A loop tyrosine, flanked by exposed leucine and isoleucine side chains, marked the binding site on CcmA, the ATPase component of an ABC transporter involved in cytochrome c biogenesis, from the Bacteroidota/Chlorobiota group. Its partner was a 74-residue minibinder. All structures and binding outcomes here were predicted computationally, not measured.

Target sequence: MLRVEAINIKKNFGNRKIFSNINFTLDSKNVLGITGKNGSGKSTLVKIIAGIISATNGEVKYFIDQKHIEQPEIYKYYGFVSPYLQLYEEFSAFENLELISKIRNIMIDENRILSLLERFGLLDRKDDYVREYSSGMKQRLKYAAALYHKPDLLILDEPRSNLDSDGIRIVYDIIQEHKEKGSIIIATNDLEDIQLCNNIIDLNRIPK

Starting binder: DDEILLKLLERFAQKLKNILDDDDDDDDDDDYDDDFRKYYKVLPKGIKKFKKNGHSQKALGDTTFSVLHIALYI

Predicted starting complex, target first:
Amino acid sequence: MLRVEAINIKKNFGNRKIFSNINFTLDSKNVLGITGKNGSGKSTLVKIIAGIISATNGEVKYFIDQKHIEQPEIYKYYGFVSPYLQLYEEFSAFENLELISKIRNIMIDENRILSLLERFGLLDRKDDYVREYSSGMKQRLKYAAALYHKPDLLILDEPRSNLDSDGIRIVYDIIQEHKEKGSIIIATNDLEDIQLCNNIIDLNRIPK
Amino acid sequence: DDEILLKLLERFAQKLKNILDDDDDDDDDDDYDDDFRKYYKVLPKGIKKFKKNGHSQKALGDTTFSVLHIALYI
């Protein structure tokens, strides 16, 4: 069972202070919300948790069944839906999932790729170039990519972004399914997203 | 032997080089640059090892795959 610990997390960009003294523990079956006004550091904090960028001070630790997971390995245990995820627009949705599997150093499972594309309503266009996808279709593909390796933790940065009502329903179904066994971090200001969270870190209330 | 993985490695190495060489008038040494320099040091070693081993995915270690994953988000 996955546990994530944040210990005295501080982040500055040069002289610009973003946040300090962020502490939390996230266990399986729990949903952590990260809230705050735009520019308060929500995306920065989730990137630190994901190991994409470094904290100025403090540390984030991942544990599986009490065993500490080293930083170069943590990517295996989370799926990250982010506005910053760089899809390969010159390739199809199917090819994107194959390439992302290679980047994760895991075997390609074509039936799983097809199943995920079907779940997100992309199966009919699996072979179209992603550059032809709407922003909503790209968001749906990001979810498929984040779920493919069956992560213990889902990190969702603005989960409703670019989605219509059908897309939002699919995402909320995924959140309900995942929290039965795994853990979730949601960076959001949306009240419906916040209602799903067991704990909240409000960056508006954190000293800089 | 996976030629597409080599292209992805080289694409990201070039992306990082462009970011680091594009010396905007950021007056500060941002922590981002420290992270990006760290990732840029890893990739050429991984590329060289990958080429020496017939483009075998097994020739890459967890550190190189971690950096490839990070590349998706920067």

Each trial mutated the incumbent, meaning the best binder so far.

## Trial 1: positions 8, 28, 69

With L to A at position 8, D to E at position 28 and H to Y at position 69, predicted affinity decreased. Binder H69 had hydrogen-bonded to target Y78; tyrosine kept the packing on target Y75 and Y78 but bonded to R104 instead. The shortened residue 8 traded target Y88 and I103 for L99, while residue 28 stayed peripheral.

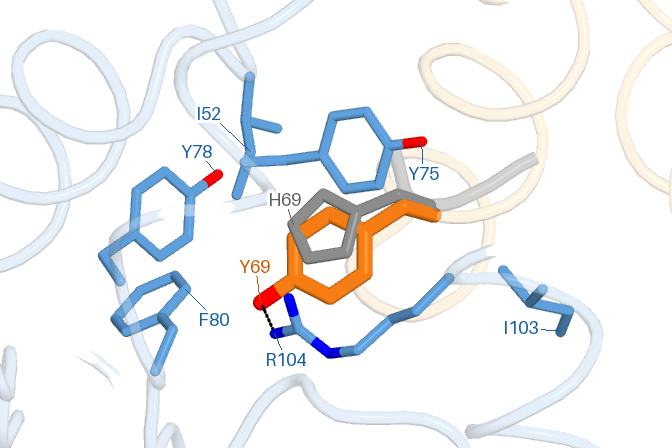
H to Y at position 69 (old side chain gray, new orange), with target Y75, Y78 and R104 in blue. In every panel, a dashed line is a polar contact in that particular model; the text follows the consensus of the predictions, so the two can differ.

## Trial 2: positions 8, 31, 32

L to Y at position 8, D to E at position 31 and Y to W at position 32 were predicted to impair binding severely. Residue 8 lost target Y88, residue 31 lost its salt bridge to target K11 and hydrogen bond to T56, and residue 32 lost target F13. The larger side chains may have fitted poorly.

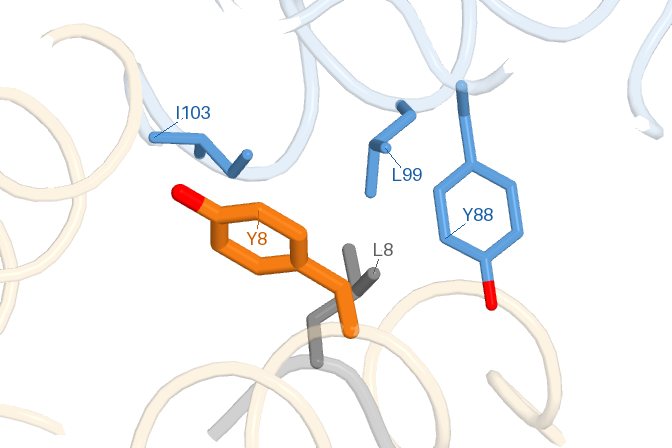
L to Y at position 8, beside target Y88, L99 and I103.

## Trial 3: positions 11, 35

R to A at position 11 with D to Y at position 35 was predicted to destabilize the complex. Alanine removed a salt bridge to target E90. Binder D35 had hydrogen-bonded to both backbone and side chain of target S54, a natural role for a carboxylate, whereas tyrosine reached the target G51 backbone. Either loss could have mattered.

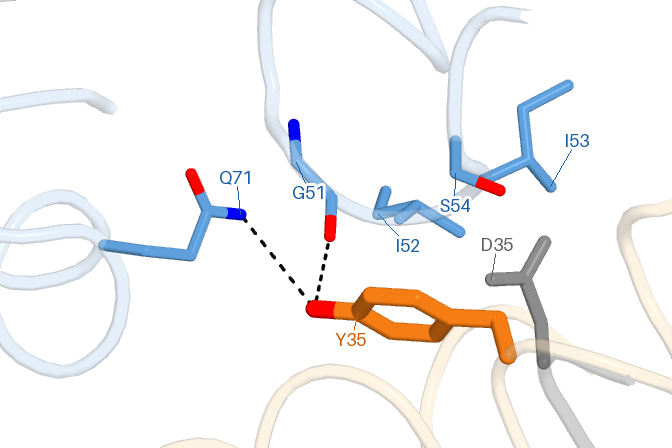
D to Y at position 35, near target G51, I53 and S54.

## Trial 4: positions 8, 32, 72

After L to F at position 8, Y to F at position 32 and L to R at position 72, predicted affinity decreased sharply. Arginine kept the backbone hydrogen bond to target Q86 but left Y88 and brought positive charge near target R104, probably a repulsive pairing. Binder F32 made no lasting contact, while F8 added target L99.

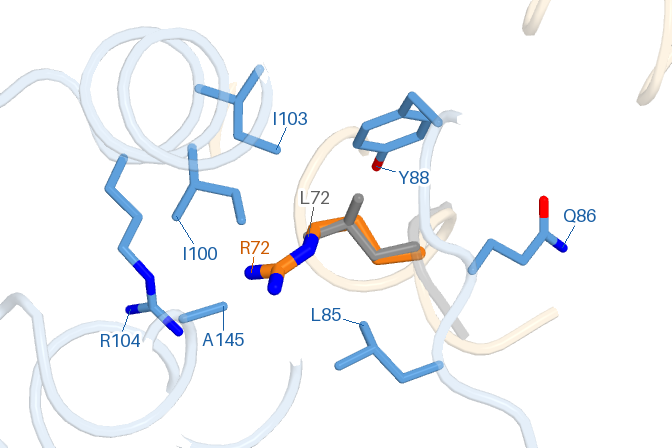
L to R at position 72, among target L85, Q86, I103 and R104.

## Trial 5: positions 4, 62, 73

I to V at position 4, D to K at position 62 and Y to Q at position 73 greatly decreased predicted affinity. The binder could not be placed reliably, leaving its new contacts unknown. Binder Y73 had nestled against target I52, F80, S82 and L85, so losing its ring was one plausible cause.

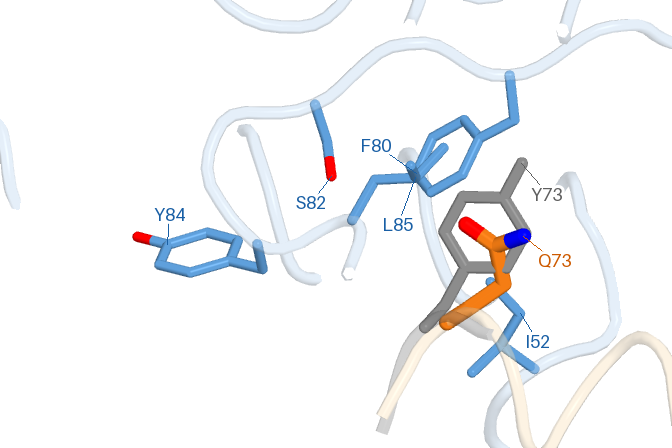
Y to Q at position 73, with target I52, F80 and L85.

## Trial 6: positions 57, 69, 73

Q to L at position 57, H to F at position 69 and Y to F at position 73 were predicted to destabilize the complex strongly. No dependable arrangement emerged. The original side chains had hydrogen-bonded to target N105, Y78 and the F80 backbone, respectively, which their nonpolar replacements could not do.

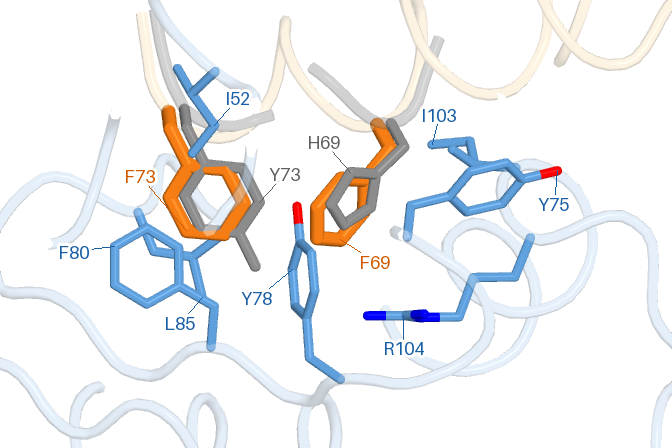
Y to F at position 73 and H to F at position 69, near target Y75, Y78 and F80.

## Trial 7: positions 62, 65

Pairing D to I at position 62 with F to L at position 65 was predicted to impair binding greatly. The variant's placement was uncertain. In the incumbent, D62 formed a salt bridge with target K76 and F65 rested on target I103 and N105; losing either the charge or the ring might have been responsible.

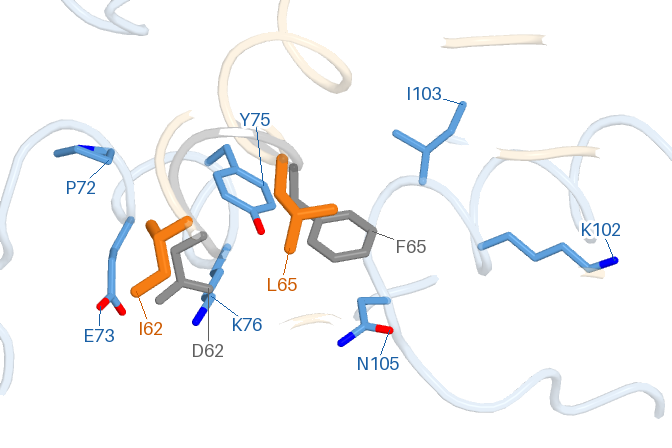
D to I at position 62 and F to L at position 65, with target E73, K76, I103 and N105.

## Trial 8: positions 31, 65, 72

With D to H at position 31, F to D at position 65 and L to I at position 72, predicted affinity decreased steeply. The binder shifted, residues 31 and 65 disengaged, and residue 72 lost its backbone bond to target Q86. Aspartate was presumably a poor partner for nonpolar target I103.

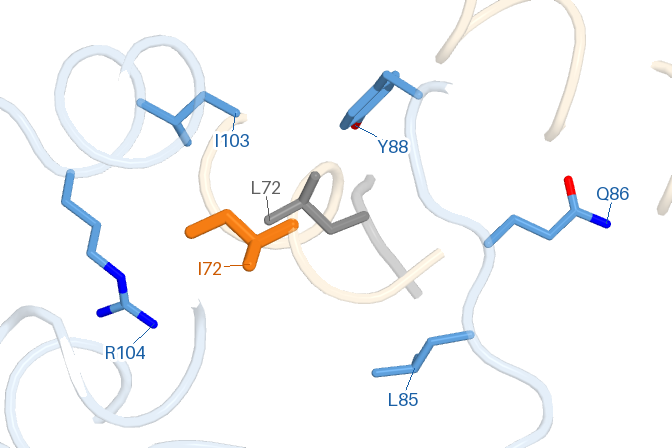
L to I at position 72, beside target Q86, Y88, I103 and R104.

## Trial 9: positions 71, 72

A to N at position 71 and L to D at position 72 were predicted to destabilize the complex severely. No trustworthy geometry resulted. Binder L72 had sat among target L85, Y88 and I103, where burying a carboxylate would probably be costly.

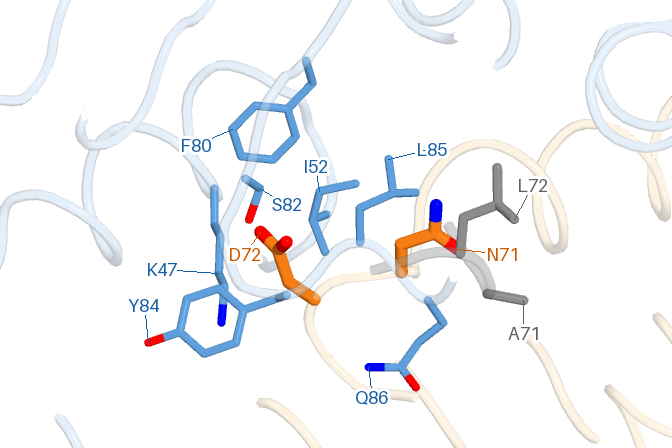
L to D at position 72 and A to N at position 71, overlaid on the incumbent's pose near target Y84, L85 and Q86.

## Trial 10: positions 2, 66

D to N at position 2 plus S to L at position 66 brought a large decrease in predicted affinity. The binding mode was unresolved. Binder D2 had lacked a steady partner, whereas S66 lay against target P72 and Y75, perhaps leaving too little room for leucine.

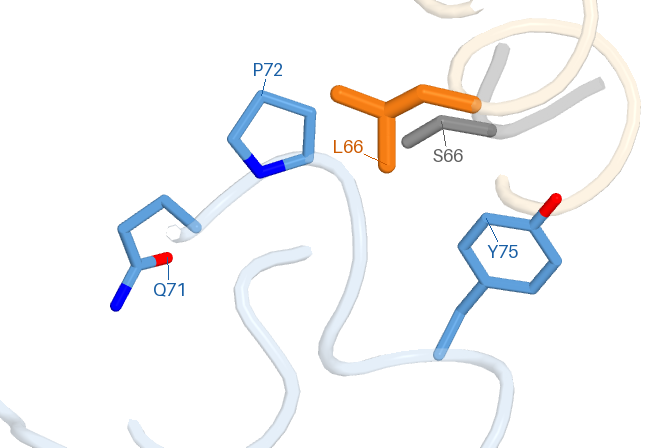
S to L at position 66, next to target Q71, P72 and Y75.

## Trial 11: positions 4, 72

With I to M at position 4 and L to Q at position 72, predicted affinity increased, and both mutations entered the incumbent. Methionine kept target L99 and exchanged K102 for F91. Glutamine gave up some packing but retained the backbone bond to target Q86 and added a hydrogen bond to Y88, which binder F12 now also touched. A neutral amide may have suited this partly polar spot, although neither mutation was tested alone.

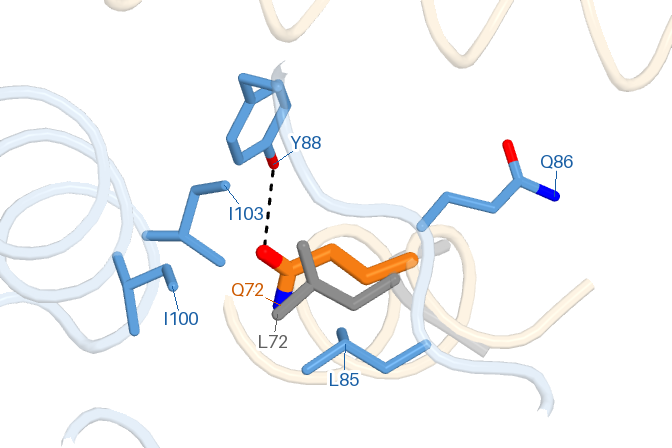
L to Q at position 72, among target Q86, Y88 and I103.

## Trial 12: positions 65, 69, 73

F to L at position 65, H to Y at position 69 and Y to F at position 73 were predicted to impair binding heavily. All kept their packing partners, but hydrogen bonds to target Y78 and the F80 backbone vanished, as did the bond from binder Q72 to target Y88. Packing alone seemed insufficient here.

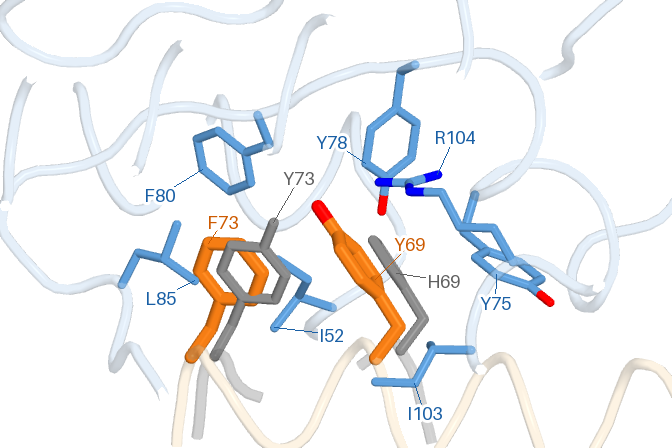
Y to F at position 73 and H to Y at position 69, with target Y78, F80 and R104.

## Trial 13: positions 8, 32, 70

L to A at position 8, Y to N at position 32 and I to K at position 70 were predicted to improve binding, and all were carried forward. Asparagine kept target F13 and I53 while hydrogen-bonding to K11. Lysine lay along target G51 as well as I52. Alanine swapped target I103 for L99, and binder M4, L5 and K7 gained packing, perhaps because the first helix settled closer, although binder D62 lost its salt bridge. The same alanine had appeared in trial 1, so it was not clearly beneficial itself.

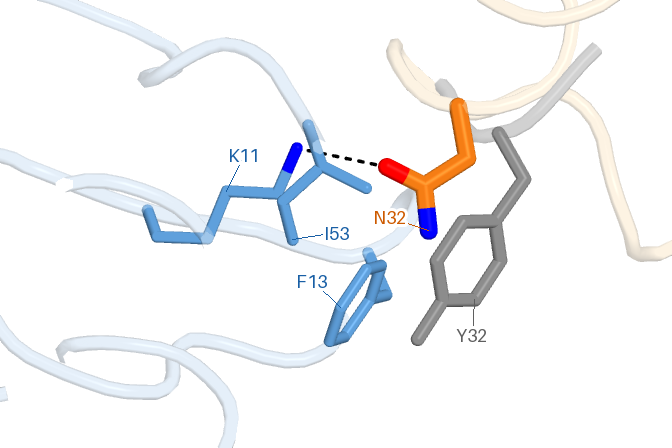
Y to N at position 32, beside target K11, F13 and I53.

## Trial 14: positions 28, 57, 58

Following D to E at position 28, Q to L at position 57 and K to E at position 58, predicted affinity decreased greatly. Of these binder residues, only Q57 had steadily engaged the target, through a hydrogen bond to N105. Its loss may have contributed, along with that of the bond from binder N32 to target K11.

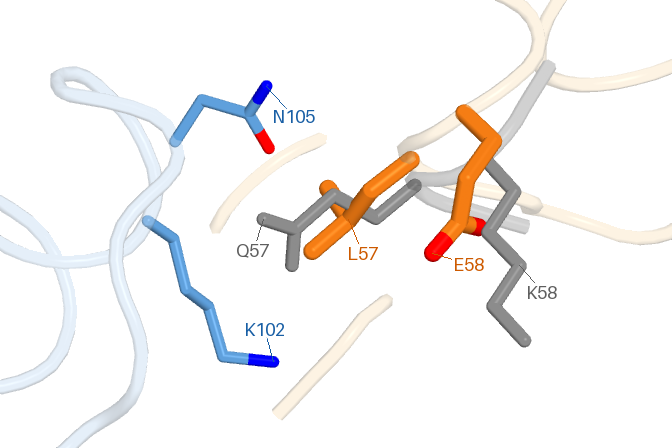
Q to L at position 57 and K to E at position 58, near target K102 and N105.

## Trial 15: positions 57, 70, 73

Q to W at position 57, K to E at position 70 and Y to T at position 73 were predicted to destabilize the complex drastically. Without a credible placement, the cause remained open, but threonine was probably too short to replace tyrosine's packing and its bond to the target F80 backbone.

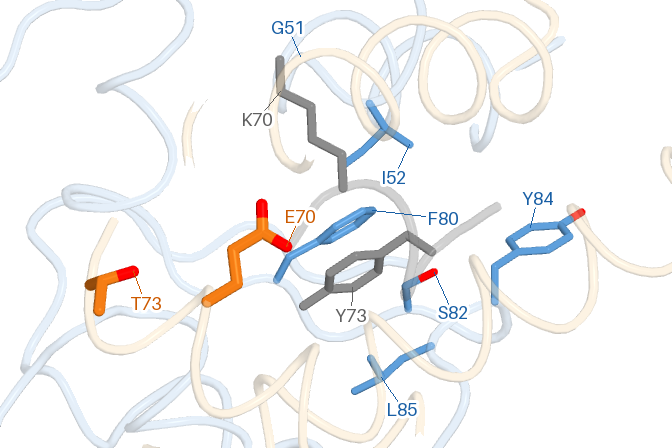
Y to T at position 73 and K to E at position 70, overlaid on the incumbent's pose beside target G51, I52 and F80.

## Trial 16: positions 30, 35

D to L at position 30 with D to S at position 35 sharply decreased predicted affinity. Leucine only grazed target F13, where aspartate had packed. Serine held the backbone of target S54 but not its side chain, again suggesting that aspartate suited this loop.

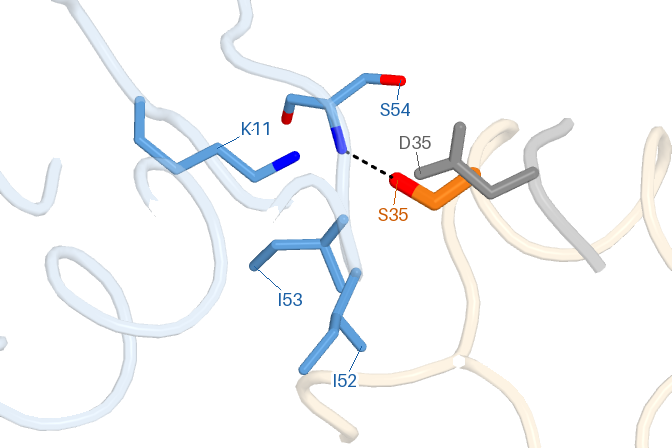
D to S at position 35, with target K11, I53 and S54.

## What the predictions favored

The best design came from trial 13. It carried I to M at position 4, L to A at position 8, Y to N at position 32, I to K at position 70 and L to Q at position 72.

Final binder: DDEMLLKALERFAQKLKNILDDDDDDDDDDDNDDDFRKYYKVLPKGIKKFKKNGHSQKALGDTTFSVLHKAQYI

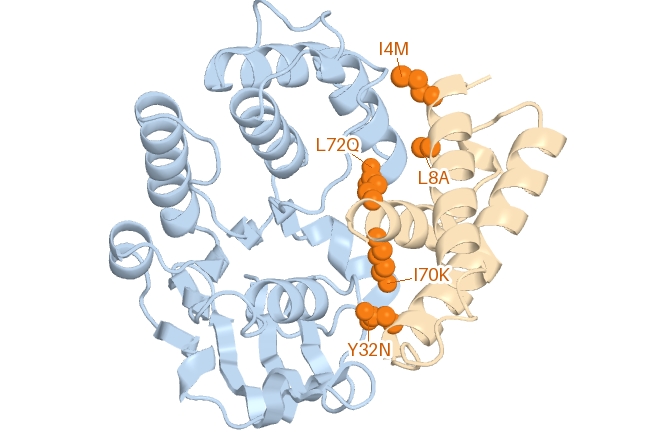
The final complex, with the target pale blue, the binder pale orange and side chains differing from the start as orange spheres.

Because mutations always came in groups, preferences at single positions remained inferences. On the binder's third helix, the predictions favored rings that both packed and hydrogen-bonded: Y73 reaching the target F80 backbone and H69 meeting target Y78. Around them, they favored aromatic F65 on target I103, a small S66, and neutral Q72 bonded to target Q86 and Y88.

On the first helix, they favored flexible, nonpolar M4 and small A8 against target L99, with R11 pairing with target E90. Elsewhere they favored polar binder side chains: D31 for target T56, N32 for target K11, D35 for target S54 and Q57 for target N105. They argued against charge at position 72, extra bulk at positions 8, 32 and 66, and removing the hydrogen-bonding groups at positions 57, 69 and 73.